Substitutions in a nanobody against a cyclophilin-like domain

The target, a cyclophilin-like domain-containing protein from the Terrabacteria group: MVIEIKADGIWFHGSNIVLSELREGSTITQWKELAEAFSHQPTILGYDDNGNISHNGKEKGYLYIIDEPVEIGKDIYQHPRTTMDENAEFLINRPLKVKLIEEL

The starting nanobody: AVQLQASGGGFVQPGGSLRLSCAASGFTFSDYAMGWFRQAPGKEREFVSYITAIDLITYYADSVKGRFTISRDNSKNTVYLQMNSLRAEDTATYYCAKLDVEEYEGTEVLYAYWGQGTQVTVSS

Backbone model:
């Protein structure tokens, strides 16, 4: 699967808790459906070459976006031990502000 | 590119047996857990079994315990699923998966990448 990162793209984070800030080391993605899946707290998550996601998460989820400018290589970086395709997951290098955009 | 090709499906009567194989390429096979998932028409894909990379510990869904056995041969980059005592409810497309564990918000998550599946049909 090929994932392209857009310079002006939106960065998402999914969680089962209410947040105003992500702590250093949190996972973010421009792949909205991946963040949505994670918000439900799965213990198993899978995907195929077309980007279709299947997961077993059942908790109420919250979808956030990063609410401040970020720079790849400074504020965020590729997840060095991701099990997914390149560009699927990034880690944050400092706390970042978030805005809740959807309850799931 | 990671490639997973499941094979060995077919038609079988209830109580029968089948052995599925999955040939893997594009990654260091012996470093990753491998598994099987299945999907019946109109249903969500569900976990069947997985086997760890290092200590070869096996895990099974309750619905298949005692009937299915997962194994792997690292010299052939292949994972197997021996399916015995098959039932009609085992009818599904079976998918081989490359697996790893990744932490998300303090919780371990089993990540699965799936290849193409093989059809298993259990019918009298």
């Amino acid at each position: 699967m090929v994932i392209e990162i857009k310079a002006d793209g939106i960065w998402f984070h999914g969680s089962n808790i209410v947040l105003s800030e992500l702590r250093e080391g949190s996972t973010i993605t421009q792949w909205k459906e991946l963040a949505e899946a994670f918000s439900h707290q799965p213990t198993i998550l899978g995907y195929d070459d077309n980007g279709n996601i299947s997961h077993n998460g059942k908790e109420k989820g919250y979808l956030y976006i990063i609410d401040e400018p970020v720079e790849i290589g400074k504020d965020i970086y590729q997840h060095p031990r991701t099990t997914m395709d390149e560009n699927a997951e990034f880690l944050i290098n400092r706390p970042l502000k978030v805005k809740l955009i959807e309850e799931l | 590119a990671v490639q997973l090709q499941a094979s060995g499906g077919g038609f079988v009567q209830p109580g029968g047996s089948l052995r599925l194989s999955c040939a893997a390429s594009g990654f260091t096979f012996s470093d990753y857990a491998m598994g099987w998932f299945r999907q019946a028409p109109g249903k969500e894909r569900e976990f069947v079994s997985y086997i760890t990379a290092i200590d070869l510990i096996t895990y099974y869904a309750d619905s298949v315990k005692g009937r299915f056995t997962i194994s792997r041969d690292n010299s052939k980059n292949t994972v197997y699923l021996q399916m015995n005592s098959l039932r009609a409810e085992d009818t599904a497309t079976y998918y081989c998966a490359k697996l790893d564990v990744e932490e998300y918000e303090g919780t371990e998550v089993l990540y699965a990448y799936w290849g193409q599946g093989t059809q298993v049909t259990v019918s009298s």

The nanobody reaches the target mainly through CDR3. Binder residues L110, A112 and framework W114 form backbone hydrogen bonds along the target stretch from T43 to Y47, most of which is a strand. Binder Y104 sits against target T27 and F38, and binder E102 meets the target loop around T83. Numbering is sequential along each chain and follows no antibody scheme.

The structures and the effect of every substitution are inferred by computation, not measured. Each design is made from the best one so far, called the parent.

Would E102L+A112M outcompete the parent for the target? No, it is predicted to lose. In CDR3, E102 hydrogen-bonds to target H79 and T83, whereas leucine lies against target F38 and M84. M112 keeps its backbone bonds and adds contact with target I44, while binder Y111 loses its bond to target E89. The lost polar contacts may outweigh the new packing, but neither substitution is tested alone.

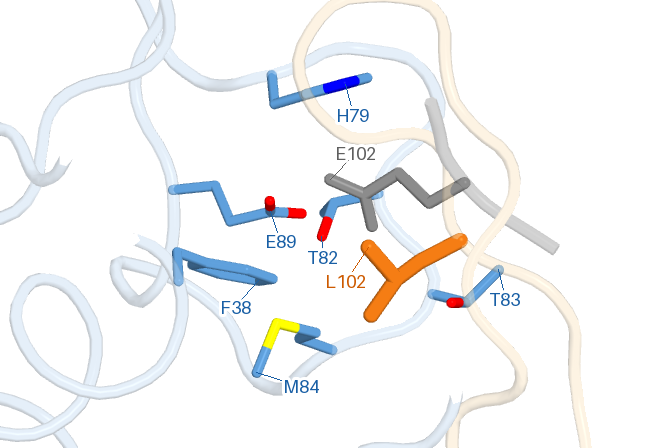
E102L is shown with the old side chain gray, the new one orange, and target residues including F38, H79, T83 and M84 blue. Each close-up shows one of several predicted models, with close polar atoms joined by dashes; a bond that most other predictions lack is treated as absent in the text.

Should Y104W+G106I go into affinity maturation? No, the pair is predicted to undermine binding severely. In the parent's CDR3, Y104 hydrogen-bonds to the backbone of target G14 and rests against T27 and F38, while binder G106 has no steady contact. The variant cannot be placed reliably on the target. Tryptophan may be too bulky, or the loop may need glycine's flexibility.

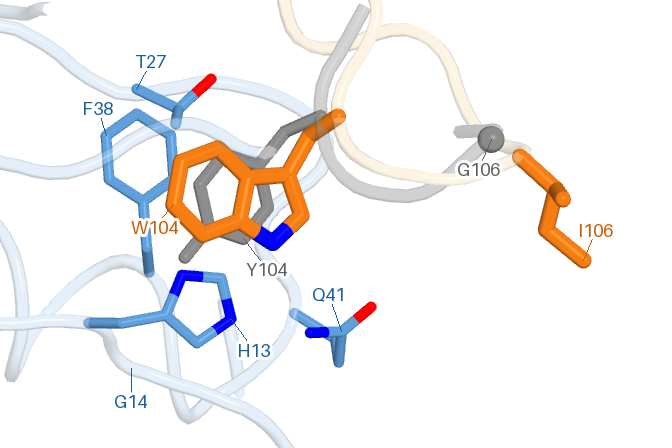
Y104W+G106I is shown with target G14, T27 and F38.

Imagine a binder that differs from the parent only by Y104I. How would its affinity compare? Its predicted affinity is far lower. Isoleucine still touches target F38 but gives up T27 and the bond to G14. A short, branched side chain apparently cannot replace a ring that both packs and carries a hydrogen-bonding hydroxyl.

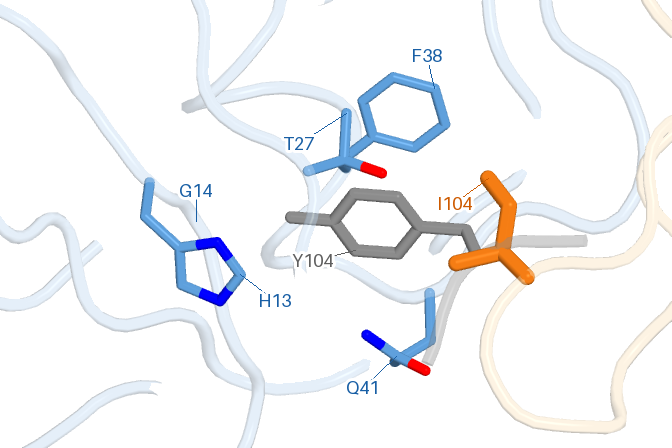
Y104I is shown near target G14, T27 and F38.

True or false: A112S binds less tightly than the parent? True, according to the prediction. Like alanine, serine at this CDR3 position pairs with the backbone of target L45 and Y47, and it adds another bond to the L45 backbone. The contacts do not explain the loss, although a new hydrogen bond need not repay the cost of taking a hydroxyl out of water.

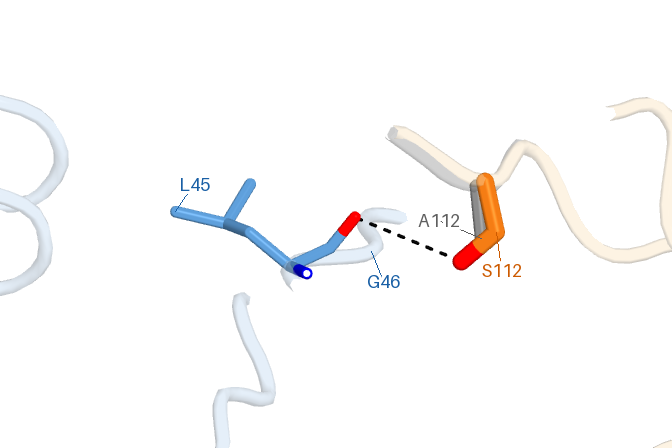
A112S is shown beside target L45 and G46.

Would Y104W+E105T outcompete the parent? No, it is expected to lose by a wide margin. The parent's Y104 contacts target G14, T27 and F38, and its neighbor E105 hydrogen-bonds to target H13. The variant has no trustworthy modelled position, so its contacts are unknown. Both designs containing W104 fare very badly, which casts suspicion on tryptophan without isolating it.

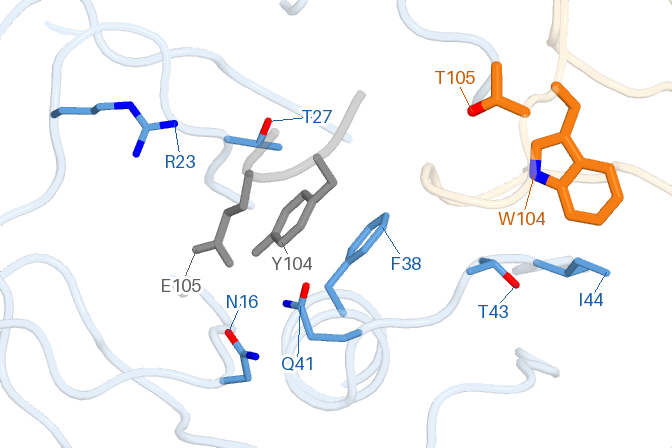
Y104W+E105T is laid onto the parent's pose, with target T27, F38 and Q41 among the residues drawn.

Does V109I belong in affinity maturation? It is optional, since predicted binding is about the same, and the parent stays. V109 in CDR3 only grazes target F38 and the stretch from P42 to L45. Isoleucine's extra carbon makes firmer contact with target F38, but brings no evident benefit.

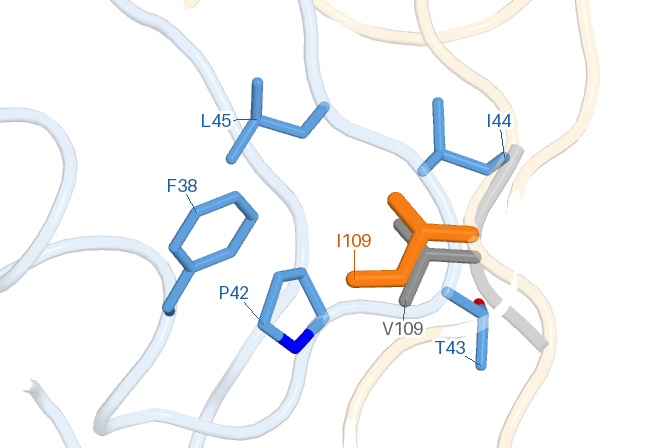
V109I is shown with target F38 and P42 through L45.

Suppose the parent acquires E102L+Y104N. How would its affinity compare? It is predicted to be lower. L102 lies against target R81 and T82 instead of hydrogen-bonding to H79 and T83. Binder N104 keeps contact with target F38 but loses G14 and T27. Both positions give up hydrogen bonds, so either could contribute to the decline.

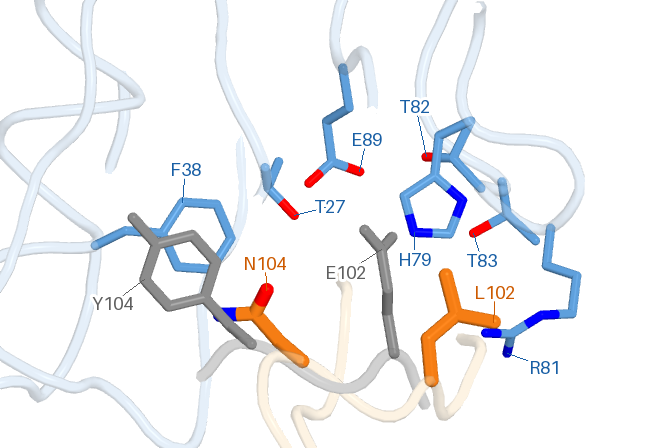
E102L+Y104N is shown with target T27, F38, R81, T82 and T83.

True or false: D100L weakens the parent's hold on the target? True, the modelled binding is weaker. D100 in CDR3 rests against target T83, and leucine touches both T82 and T83. The added contact does not account for the result, though a large hydrophobic group may be a poor match for this polar stretch of loop.

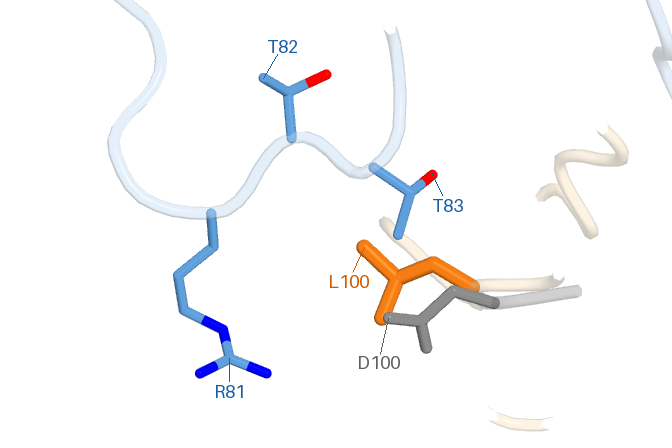
D100L is shown beside target R81, T82 and T83.

Would Y104L+L110V beat the parent in competition for the target? No, the prediction favors the parent. V110 preserves leucine's backbone bonds to target T43 and L45 and its packing against I44. Binder L104 retains only target F38, and binder E102 loses its bond to the target T83 backbone. The contacts point to position 104 as the likelier cause.

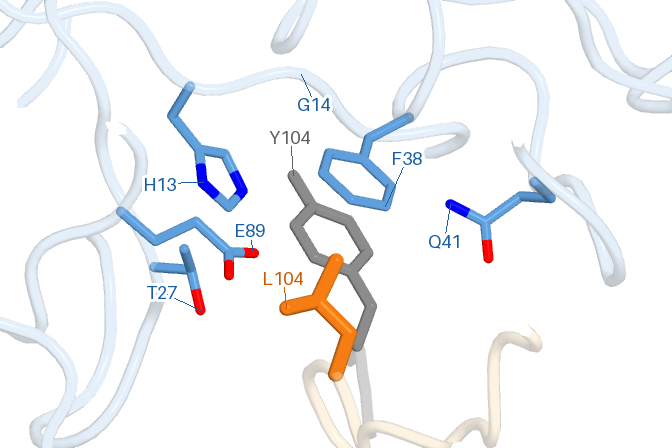
Y104L is shown with target G14, T27, F38 and E89.

Should D100G+E108L go into affinity maturation? Yes, the pair is predicted to boost binding, and this design becomes the parent. G100 has only glancing contact with target T83, and CDR3 position 108 merely brushes target T43 before and after. Binder E102, however, gains a hydrogen bond to target T82 and packing against T83. Glycine may let the loop settle closer, and shedding two negative charges may suit an acidic target. Neither substitution can be credited alone.

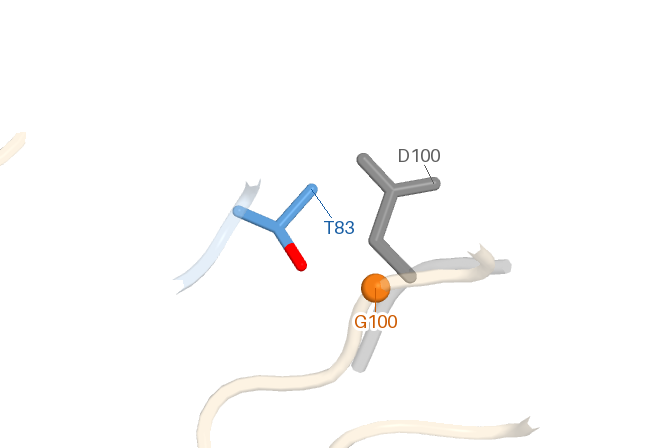
D100G is shown beside target T83.

Imagine this new parent with only Y104N added. How would its affinity compare? The computed affinity is lower. Asparagine touches target F38 but loses T27 and G14, and binder E105 loses its bonds to target S15 and Q41. Asparagine can form hydrogen bonds, but it probably lacks the reach to make tyrosine's.

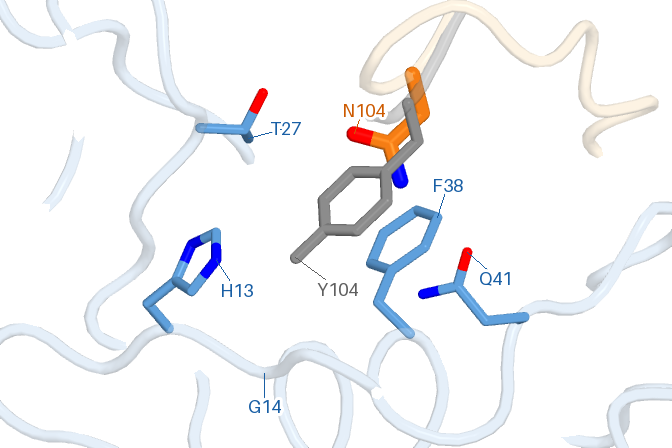
Y104N is shown with target G14, T27, F38 and Q41.

True or false: E102T binds less tightly than the parent? True, as modelled. E102 hydrogen-bonds to target T82 and T83, despite lying near the like charge of target E89. Threonine instead bonds to E89 and touches F38 on the target, while binder E105 loses its bonds to target H13 and S15. Relieving the repulsion seems not to compensate for letting go of the loop.

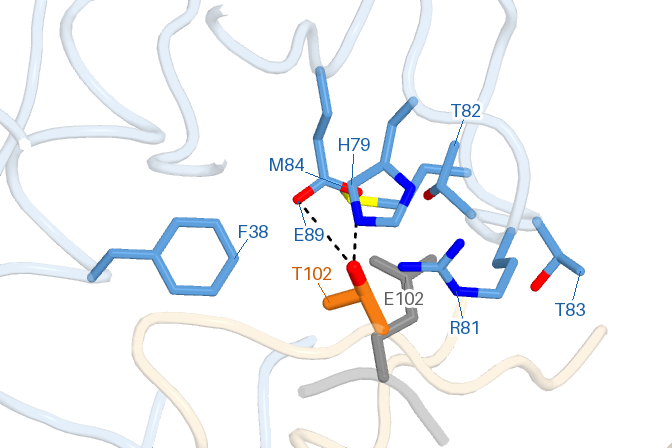
E102T is shown with target F38, T82, T83 and E89.

Would E102W+L110M outcompete the parent? No, it is predicted to lose heavily. W102 exchanges the bonds to target T82 and T83 for contacts with target F38 and E89. M110 keeps its backbone bonds but no longer packs against target I44. Binder E105 trades target H13 and S15 for a salt bridge with target R23. The large ring may displace CDR3, though the methionine could share the blame.

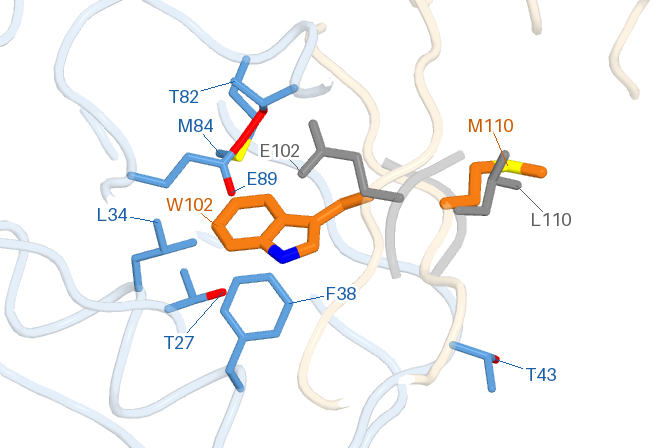
E102W+L110M is shown with target F38, T43, T82 and E89.

Should Y104L on its own go into affinity maturation? No, it is expected to undermine binding. Leucine retains target F38 but not T27 or G14, and binder E105 again loses target H13 and S15. This substitution therefore does harm without L110V, and it suggests that tyrosine also helps position its neighbor.

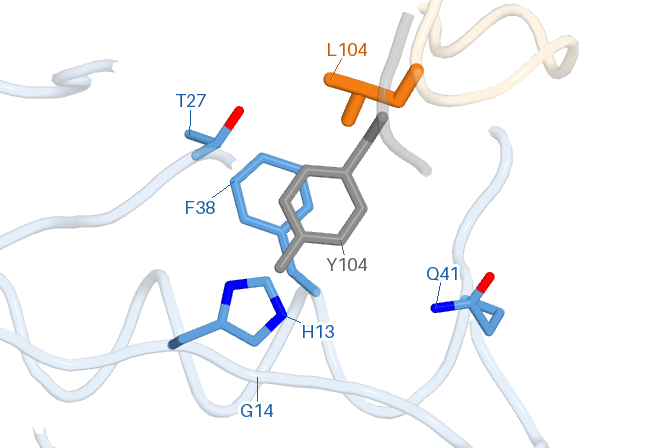
Y104L is shown with target H13, G14, T27 and F38.

Picture a binder that differs from the parent only by Y111I. How would its affinity compare? Its predicted affinity is higher, and it becomes the parent. Y111 in CDR3 touches target F38 and M84 and hydrogen-bonds to E89. Isoleucine gives up that bond and nestles among target L45, Y47 and M84. A beta-branched hydrophobic residue may suit both this surface and the strand-like backbone around it. The gain comes even though binder E102 loses its contacts with target T82 and its packing against T83.

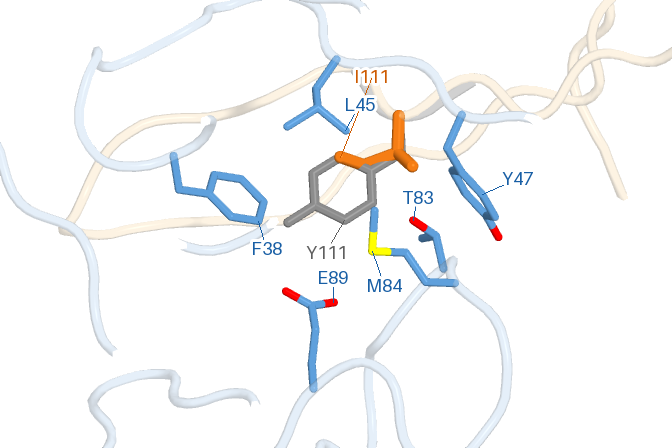
Y111I is shown with target F38, L45, Y47, M84 and E89.

True or false: L110F+A112Q binds less tightly than the parent? False, predicted binding is roughly equal, and the parent stays. Both positions keep their backbone bonds to the target, and F110 covers target I44 as leucine does. Elsewhere, binder V2 and Y32 gain contacts with target D85 and T83, while losses include the salt bridge from binder E44 to target K58. These shifts may cancel out.

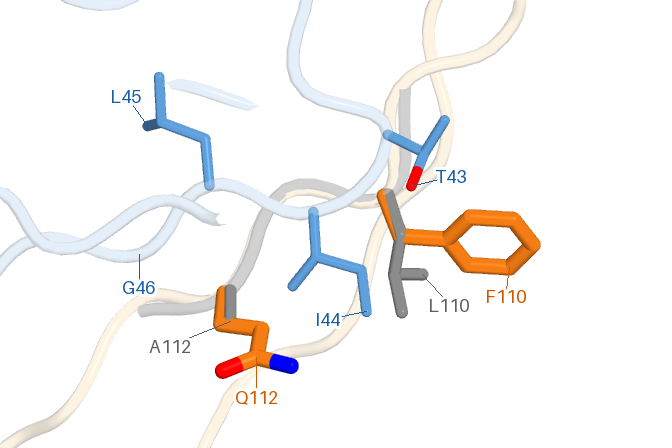
L110F+A112Q is shown along target T43, I44, L45 and G46.

The best design overall carries D100G+E108L+Y111I and is predicted to bind far better than the starting nanobody, with a confidently modelled interface. Its sequence is: AVQLQASGGGFVQPGGSLRLSCAASGFTFSDYAMGWFRQAPGKEREFVSYITAIDLITYYADSVKGRFTISRDNSKNTVYLQMNSLRAEDTATYYCAKLGVEEYEGTLVLIAYWGQGTQVTVSS

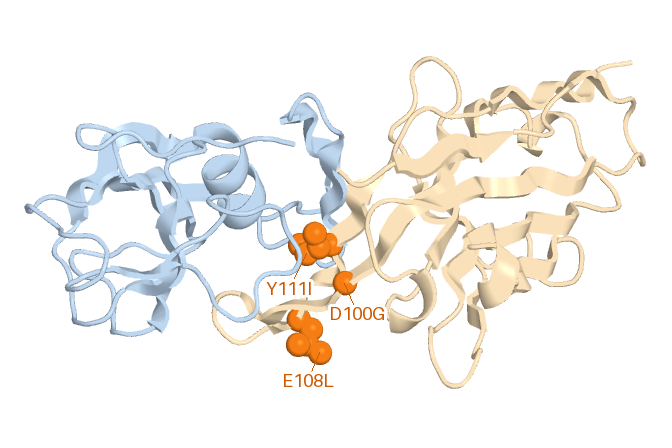
The whole final complex is shown with the target pale blue, the binder pale orange, and the side chains that differ from the start as orange spheres.

Against this target, the predictions favor a binder that pairs its backbone at 110, 112 and 114 with target T43, L45 and Y47. Hydrophobic side chains support that pairing. Binder L110 and framework F37 cover target I44, binder I111 meets target L45, Y47 and M84, and binder W114 lies across target G46 to D48 and S54. Polar links run from binder Y113 to target D49 and from binder E44 to target K58.

Earlier in CDR3, the predictions favor tyrosine at 104 to span target G14, T27 and F38, and glutamate at 102 to hydrogen-bond to target T83. Binder E105 adds bonds to target H13, S15 and Q41, although it is never changed alone. Glycine at 100 and leucine at 108 are favored as a pair, while V109I and L110F+A112Q are tolerated.

The predictions disfavor every tested design that replaces Y104 or E102, as well as leucine at 100 and serine at 112. An added contact is no guarantee of improvement here, and the favored designs keep the backbone pairing and the hydrogen bonds to target G14 and T83.